Side-chain swaps in a nanobody against TonB

The surface that this nanobody covered on the energy transducer TonB from Pseudacidovorax consisted of beta-strands, adjoining loops and part of a helix. Computation alone supplied the structures and decided whether a swap strengthened, weakened or preserved binding; nothing was measured.

Target sequence: MKKLPAFLTLCFIFATGCATQHDTSKPTVIRSTPCPVAYPAEARANRWEGSALVSVLVESDGSVSEALIARSSGYEPLDQEALRLAKCMRYKPASDHGASRAAWMELPFKFLLAR

Starting nanobody: QVQLVESGGGLVQAGGSLRLSCAVSGRTSDIYPAGWFRQAPGKEREFVATIRWIDGSTLYADSVKGRFTISRDTAKNMVFLQMNSLKIEDTALYYCAVGPFIGFGDPSDERFYDYWGQGTQVTVSS

Folding the sequences together gives this model.
Amino acid sequence: MKKLPAFLTLCFIFATGCATQHDTSKPTVIRSTPCPVAYPAEARANRWEGSALVSVLVESDGSVSEALIARSSGYEPLDQEALRLAKCMRYKPASDHGASRAAWMELPFKFLLAR
Amino acid sequence: QVQLVESGGGLVQAGGSLRLSCAVSGRTSDIYPAGWFRQAPGKEREFVATIRWIDGSTLYADSVKGRFTISRDTAKNMVFLQMNSLKIEDTALYYCAVGPFIGFGDPSDERFYDYWGQGTQVTVSS
Repeated sequence: MKKLPAFLTLCFIFATGCATQHDTSKPTVIRSTPCPVAYPAEARANRWEGSALVSVLVESDGSVSEALIARSSGYEPLDQEALRLAKCMRYKPASDHGASRAAWMELPFKFLLAR
Repeated sequence: QVQLVESGGGLVQAGGSLRLSCAVSGRTSDIYPAGWFRQAPGKEREFVATIRWIDGSTLYADSVKGRFTISRDTAKNMVFLQMNSLKIEDTALYYCAVGPFIGFGDPSDERFYDYWGQGTQVTVSS
């Protein structure tokens, strides 16, 4: 027998040690100096409301190389504000067994006016 | 799909304290803003508190300021409401709500939130 019992025991100890069963993570947003947030003036004047979904490609260094509207709010000024904020924010990249990697992240935005 | 489960409700005497918990599960990110709402018998559901993700700020209804504290545990994906100096008028079904990632508008408006729990009953007796 090679070292199967010792190898198996070592795998047991290593597997039960610091490592968890889910050692992958998705990109996350890093809270920092807040990005300016303002309701677009044209949208406010026209009382436009809606929801947008923005997809961002977060690179392994945390930078955003692509940002696009995955689902439009129906109004371009709202969609453009959502894109601006998505590019303004900072991100922690995805991780796979401790290694950073590029991954897409979806960010929902909602625009509501006071009643 | 996002699911929210409130807990920690119960019967408490006026002047007492209670801590509500909200477990958030599913595909949510811990970056979603979170809020608490309540509905007393015969009344419309009303805003209690929110913690906004984008700027980290908290907002409270005037009726609970100084008595209630909203908080969250991002590692456990939990949202809490610490309720101190409870009054009889705090008796209500308390709802946890989350979403959107970023919202423009009034976070005291129920339309601001995308996902809701089923509520936990808080009863304050004299």

Residues are numbered sequentially along each chain, without an antibody numbering scheme. Every swap was in the binder, and each design was built on the running best, initially the starting nanobody.

1. With F104Y and G105N in place in CDR3, the binder was predicted to underperform the running best. F104 had nestled among target V37, A38, Y39, E81, L85, F109 and F111, its backbone hydrogen-bonded to target K110 and L112. Tyrosine kept only V37, F111 and the bond to K110, so its hydroxyl may have suited this largely nonpolar patch poorly. N105, like the glycine, only grazed target L112.

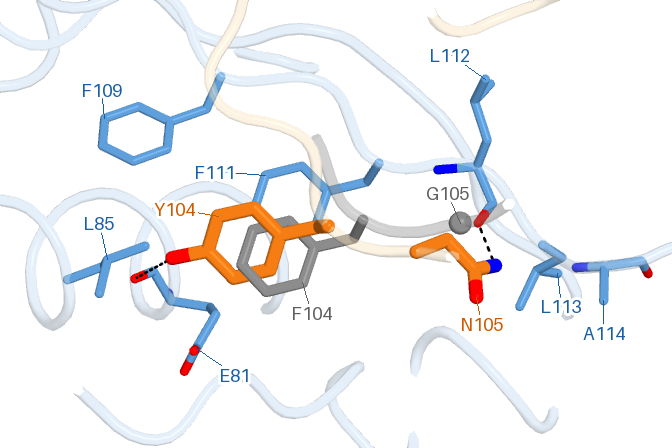
F104Y and G105N near target L85, F109, F111 and L112, with old side chains gray, new ones orange and target residues blue. Throughout, dashed lines are the polar contacts of just the one model drawn; the description keeps to bonds found in a majority of the models.

2. For G103S and G105M in CDR3, the predicted consequence for complex formation was a loss. The glycines had only brushed target K110 and L112, respectively, and the variant could not be placed reliably. Side chains might have restricted the loop's shape, but such slight contacts did not explain the result.

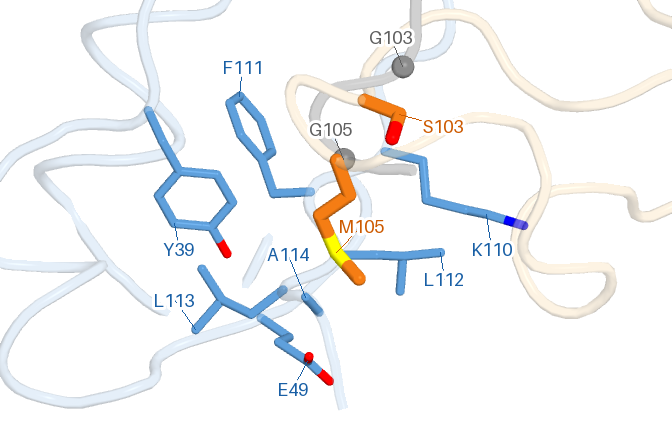
G103S and G105M, laid onto the earlier pose, near target K110, F111 and L112.

3. In the presence of F101D and D114P in CDR3, modelled binding appeared greatly diminished, and no dependable complex emerged. F101 had rested on target V29, M89, L107, P108 and F109, an oily setting for a carboxylate. Proline could not replace the salt bridge from D114 to target K110. Either swap could have been responsible.

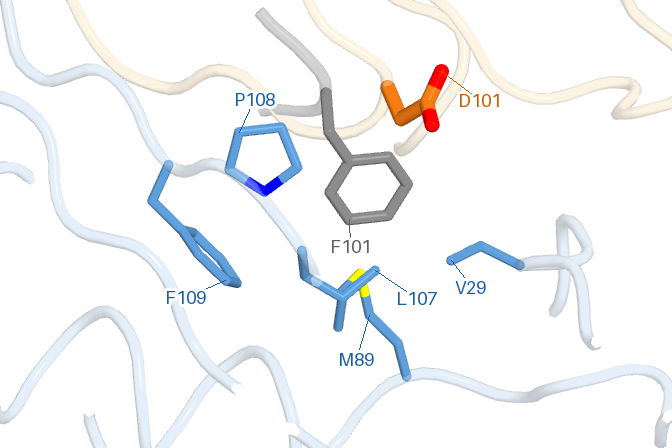
F101D beside target V29, M89, L107, P108 and F109.

4. Applied to this binder, the CDR3 swaps R111Y and F112I were predicted to be highly detrimental. R111 had formed a salt bridge with target E49 and a backbone hydrogen bond to target K110, and both original residues had leaned on target L112. The variant's position was uncertain, but tyrosine lacked the charge to pair with E49.

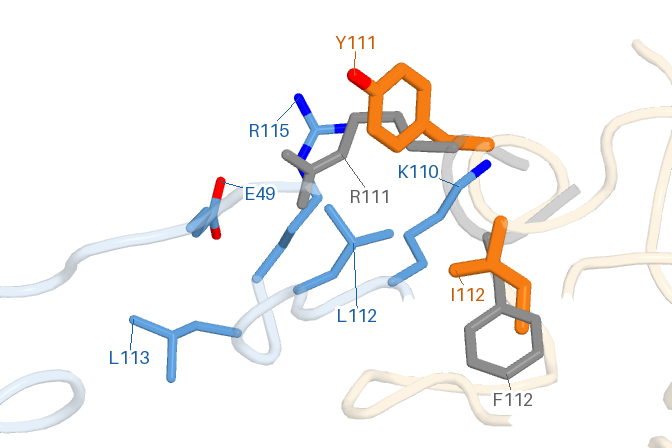
R111Y and F112I near target E49, K110, L112 and R115.

5. Against the target, the form with I54L in CDR2 and I102L in CDR3 performed on a par with the running best in the prediction, and was not kept. Position 54 stayed at the fringe of the interface. L102 preserved the backbone hydrogen bonds to target P108 and K110 and the packing on target M89 and F109, adding L85. Exchanging these nonpolar isomers apparently changed little.

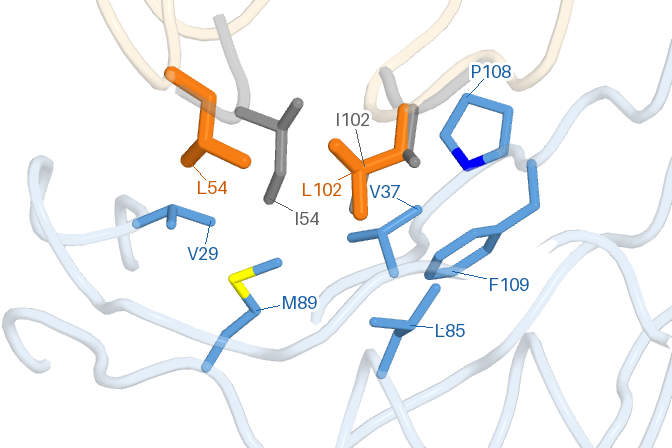
I54L and I102L near target V29, V37, L85, M89 and F109.

6. Binding was examined for the CDR3 variant F101L, F104V, G105A and R111I, and the computed result was a large loss. No trustworthy arrangement was found. Two aromatic rings that had covered nonpolar target surface were gone, along with the charge facing target E49, so no single swap could be blamed.

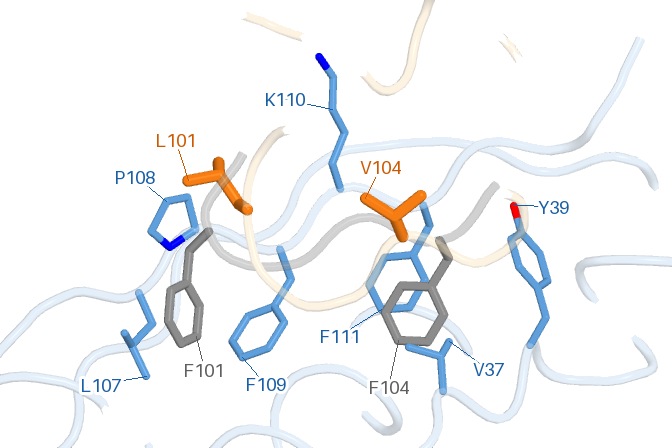
F101L and F104V beside target V37, Y39, P108, F109 and F111.

7. With Y32F in CDR1 and P100I in CDR3, the binder was predicted to outperform the running best, and both swaps were carried forward. Y32 had lain against target P108 and P100 against target K110, whereas their replacements made only glancing contacts. The whole binder shifted: its D30 gained a backbone hydrogen bond to target R31, its I54 settled on target R31 and S32, and its R72 no longer sat near the like charge of R31. The benefit plausibly came from this repositioning.

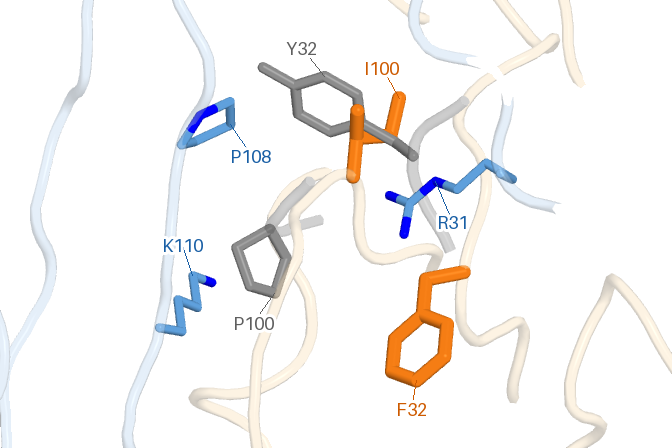
Y32F and P100I near target R31, P108 and K110.

8. The modelled effect of F101L and Y113V, both in CDR3, on complex formation was a large loss. Leucine still met target P108 and K110 but lacked the backbone hydrogen bond that F101 now made to target R31. V113 lost a faint contact with K110. Binder D30 and I54 also let go of R31, and new contacts from binder N77 and D106 apparently did not compensate.

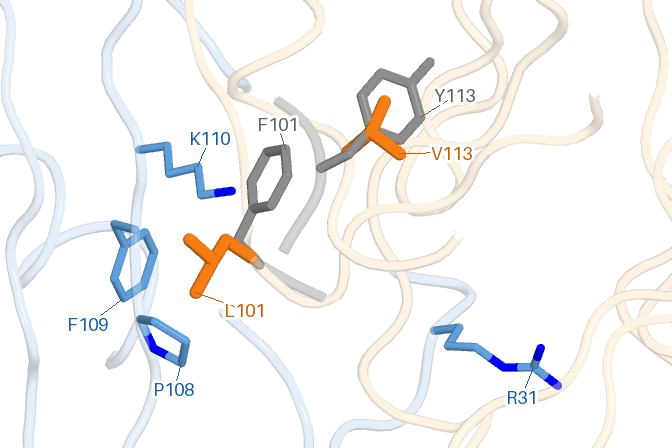
F101L and Y113V near target R31, P108, F109 and K110.

9. In the presence of R27W and D30E in CDR1 and I100F and R111W in CDR3, predicted binding appeared much weaker. R27 had made no lasting contact and I100 only light ones, while D30 had bonded to target R31. Without a credible model of the complex the cause stayed open, though the partner of target E49 had again been removed.

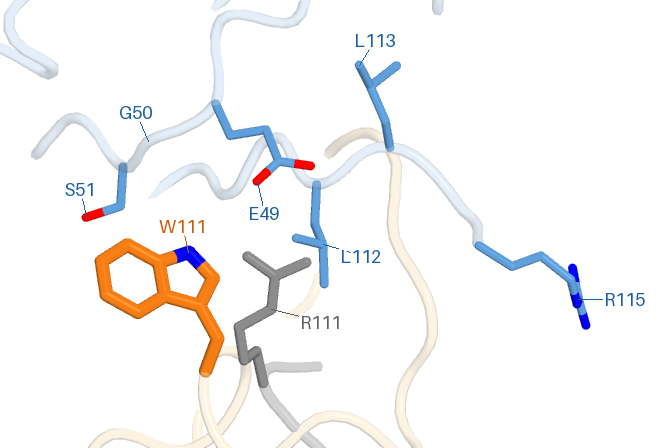
R111W beside target E49, S51, L112 and R115.

10. Applied together, I102V and F112T in CDR3 were predicted to be detrimental. The shorter valine kept the backbone bonds and the packing on target M89 and F109 but no longer reached target L107. T112 traded light contacts with target K110 and L112 for a backbone hydrogen bond to K110. Reduced nonpolar coverage may have mattered in this setting.

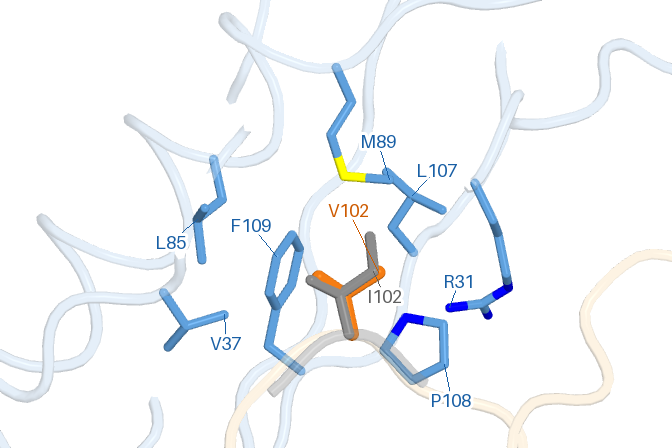
I102V among target M89, L107, P108 and F109.

11. The form with I102A and R111G in CDR3 performed far worse than the running best in the calculation, and its placement was unreliable. Alanine offered little to cover target M89, L107 and F109, and glycine had no side chain to reach target E49.

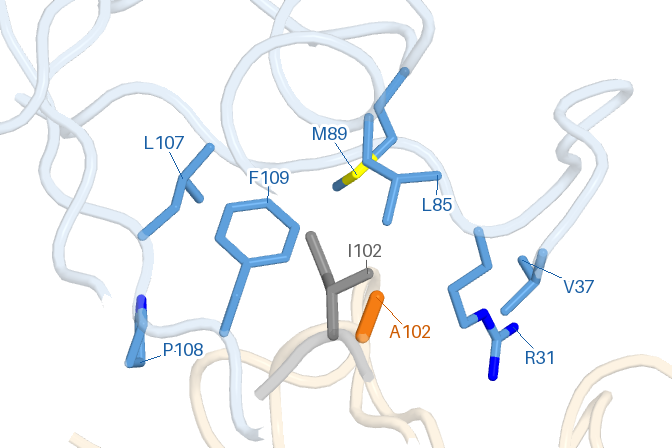
I102A facing target M89, L107, P108 and F109.

12. For the CDR3 variant G105R and R111G, the computed result was a large loss of binding, again without a convincing complex. The glycine at 105 had merely skimmed target L112. An arginine there preserved the loop's net charge but evidently could not rescue the design, suggesting that the location of the charge mattered.

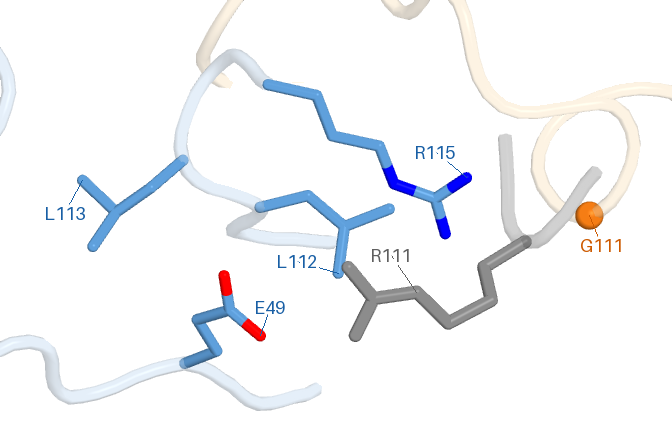
R111G beside target E49, L112, L113 and R115.

13. With D109E and D114W in place in CDR3, the binder was predicted to fall far short of the running best. The aspartates had formed salt bridges with target R115 and K110, respectively. Glutamate kept its charge on a longer arm, whereas tryptophan abolished it, making D114W the likelier culprit, although no firm model was available to check.

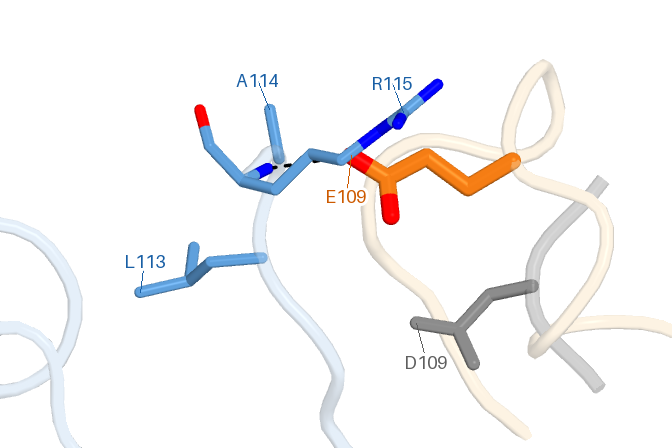
D109E near target L113, A114 and R115.

14. R111V and Y113R in CDR3 brought a large predicted loss in complex formation, with the binder's position unresolved. Valine could not pair with target E49. The new arginine replaced a tyrosine that had lightly touched target K110, and so may have brought like charges together.

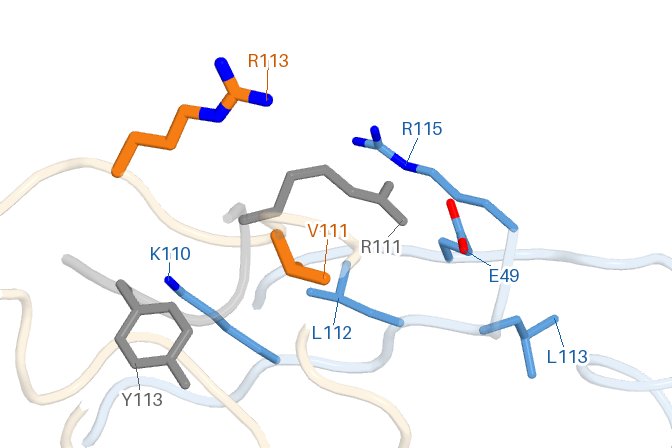
R111V and Y113R, laid onto the earlier pose, near target E49, K110 and L112.

15. In the presence of F101P and F104N in CDR3, modelled binding appeared sharply diminished. P101 lay on target P108, F109 and K110 but lost the backbone bond to target R31, and binder I102 slipped off target L107. N104 kept the backbone bonds and the contacts with target V37 and Y39. With so much retained, the contacts explained little, though burying a polar amide may have been costly.

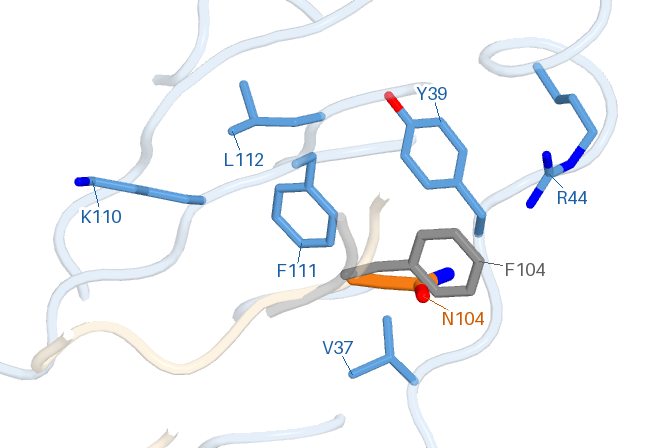
F104N beside target V37, Y39, F111 and L112.

16. Applied to this binder, I102L and D106E in CDR3 were predicted to be unfavorable. Leucine kept the isoleucine's contacts and added target R31, and E106 pressed more closely on target A114. Binder F101 gained target F109 but lost its backbone bond to R31. These small exchanges offered no clear explanation.

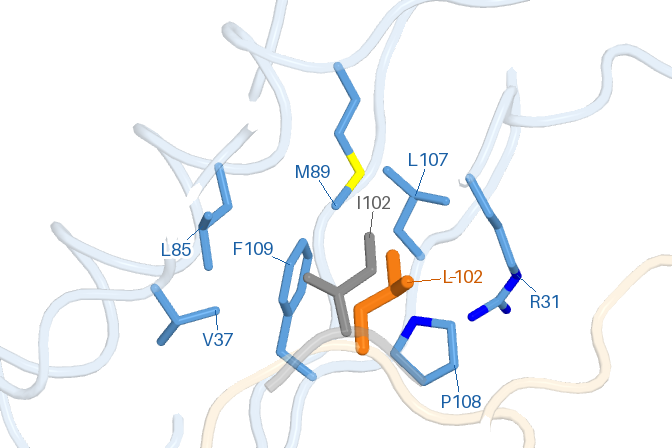
I102L among target R31, M89, L107 and F109.

17. Against the target, the form with D55E in CDR2 and G103T in CDR3 was computed to perform far better, and it became the running best. D55 had made no consistent contact, while the longer glutamate just reached target S32 and V37. T103, like the glycine, brushed target V37 and K110. Binder F101 gained target F109 and binder F104 gained target A38, while D30, I54 and F101 gave up contacts with target R31. The branched threonine may have steadied the loop, but neither swap was tested alone.

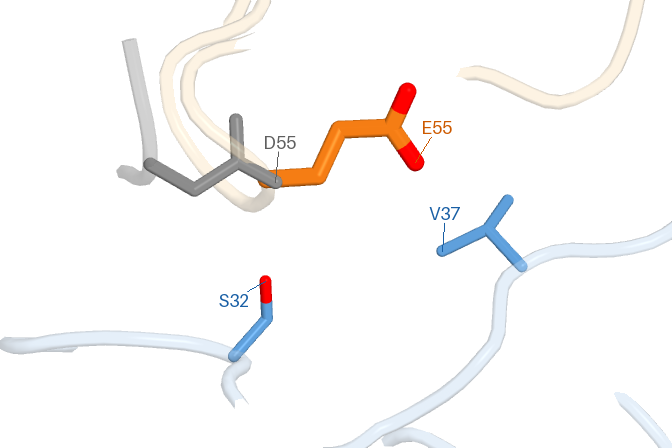
D55E near target S32 and V37, with the old binder laid onto the new pose.

18. Binding was examined for P33A in CDR1 with I102V, F104V and F112T in CDR3, and the result was a predicted gain, so all were kept. Position 33 stayed off the target. Both valines retained their backbone bonds, with V102 resting on target F109 and V104 on target V37, Y39 and F111. All three CDR3 positions packed less extensively, although binder T103 now lay against target L112. Valine's preference for extended backbones may have helped, but these CDR3 swaps had all appeared in losing designs, so any benefit seemed to depend on context.

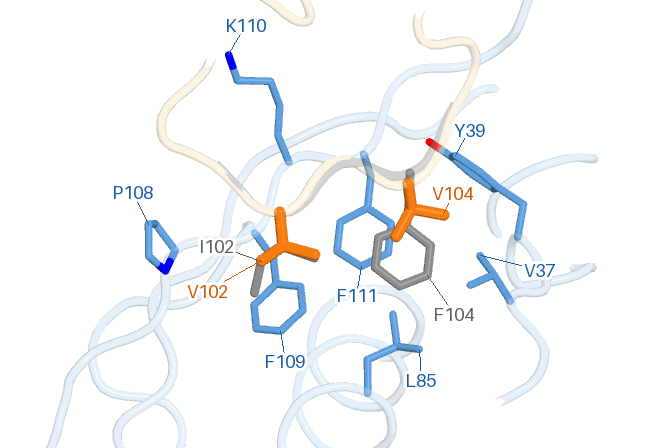
I102V and F104V beside target V37, Y39, F109 and F111.

Design 18 was the best overall, carrying Y32F, P33A, D55E, P100I, I102V, G103T, F104V and F112T. It was predicted to bind far better than the starting nanobody, with a confidently modelled interface.

Final nanobody: QVQLVESGGGLVQAGGSLRLSCAVSGRTSDIFAAGWFRQAPGKEREFVATIRWIEGSTLYADSVKGRFTISRDTAKNMVFLQMNSLKIEDTALYYCAVGIFVTVGDPSDERTYDYWGQGTQVTVSS

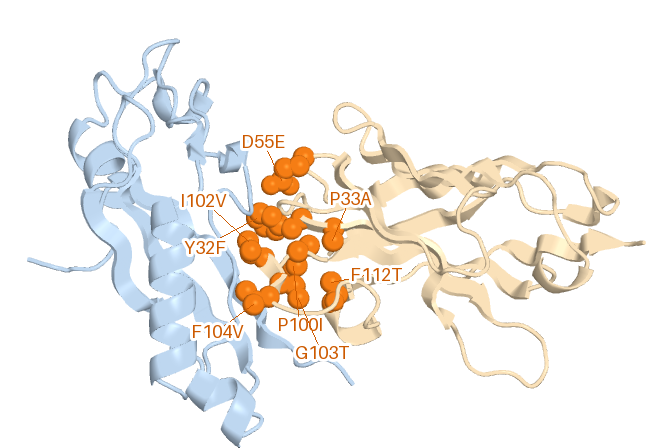
The final complex, with the target pale blue, the binder pale orange and side chains that differ from the start as orange spheres.

The predictions favored a CDR3 running along the target's strand, with the backbones of binder positions 102 and 104 hydrogen-bonded to target P108, K110 and L112. Both positions suited nonpolar side chains, and valine sufficed in the final setting, with T103 between them. Binder F101 covered target P108, F109 and K110, while binder R111 and D114 supplied opposite charges for target E49 and K110. At the edge of the final interface, binder F32 and I54 rested on target V29, and binder E55 hydrogen-bonded to target S32 and T33.

The predictions disfavored every design that replaced F101, G105, R111 or D114, or that put tyrosine or asparagine at 104. Because swaps always came in groups, these are patterns to avoid rather than proven individual effects.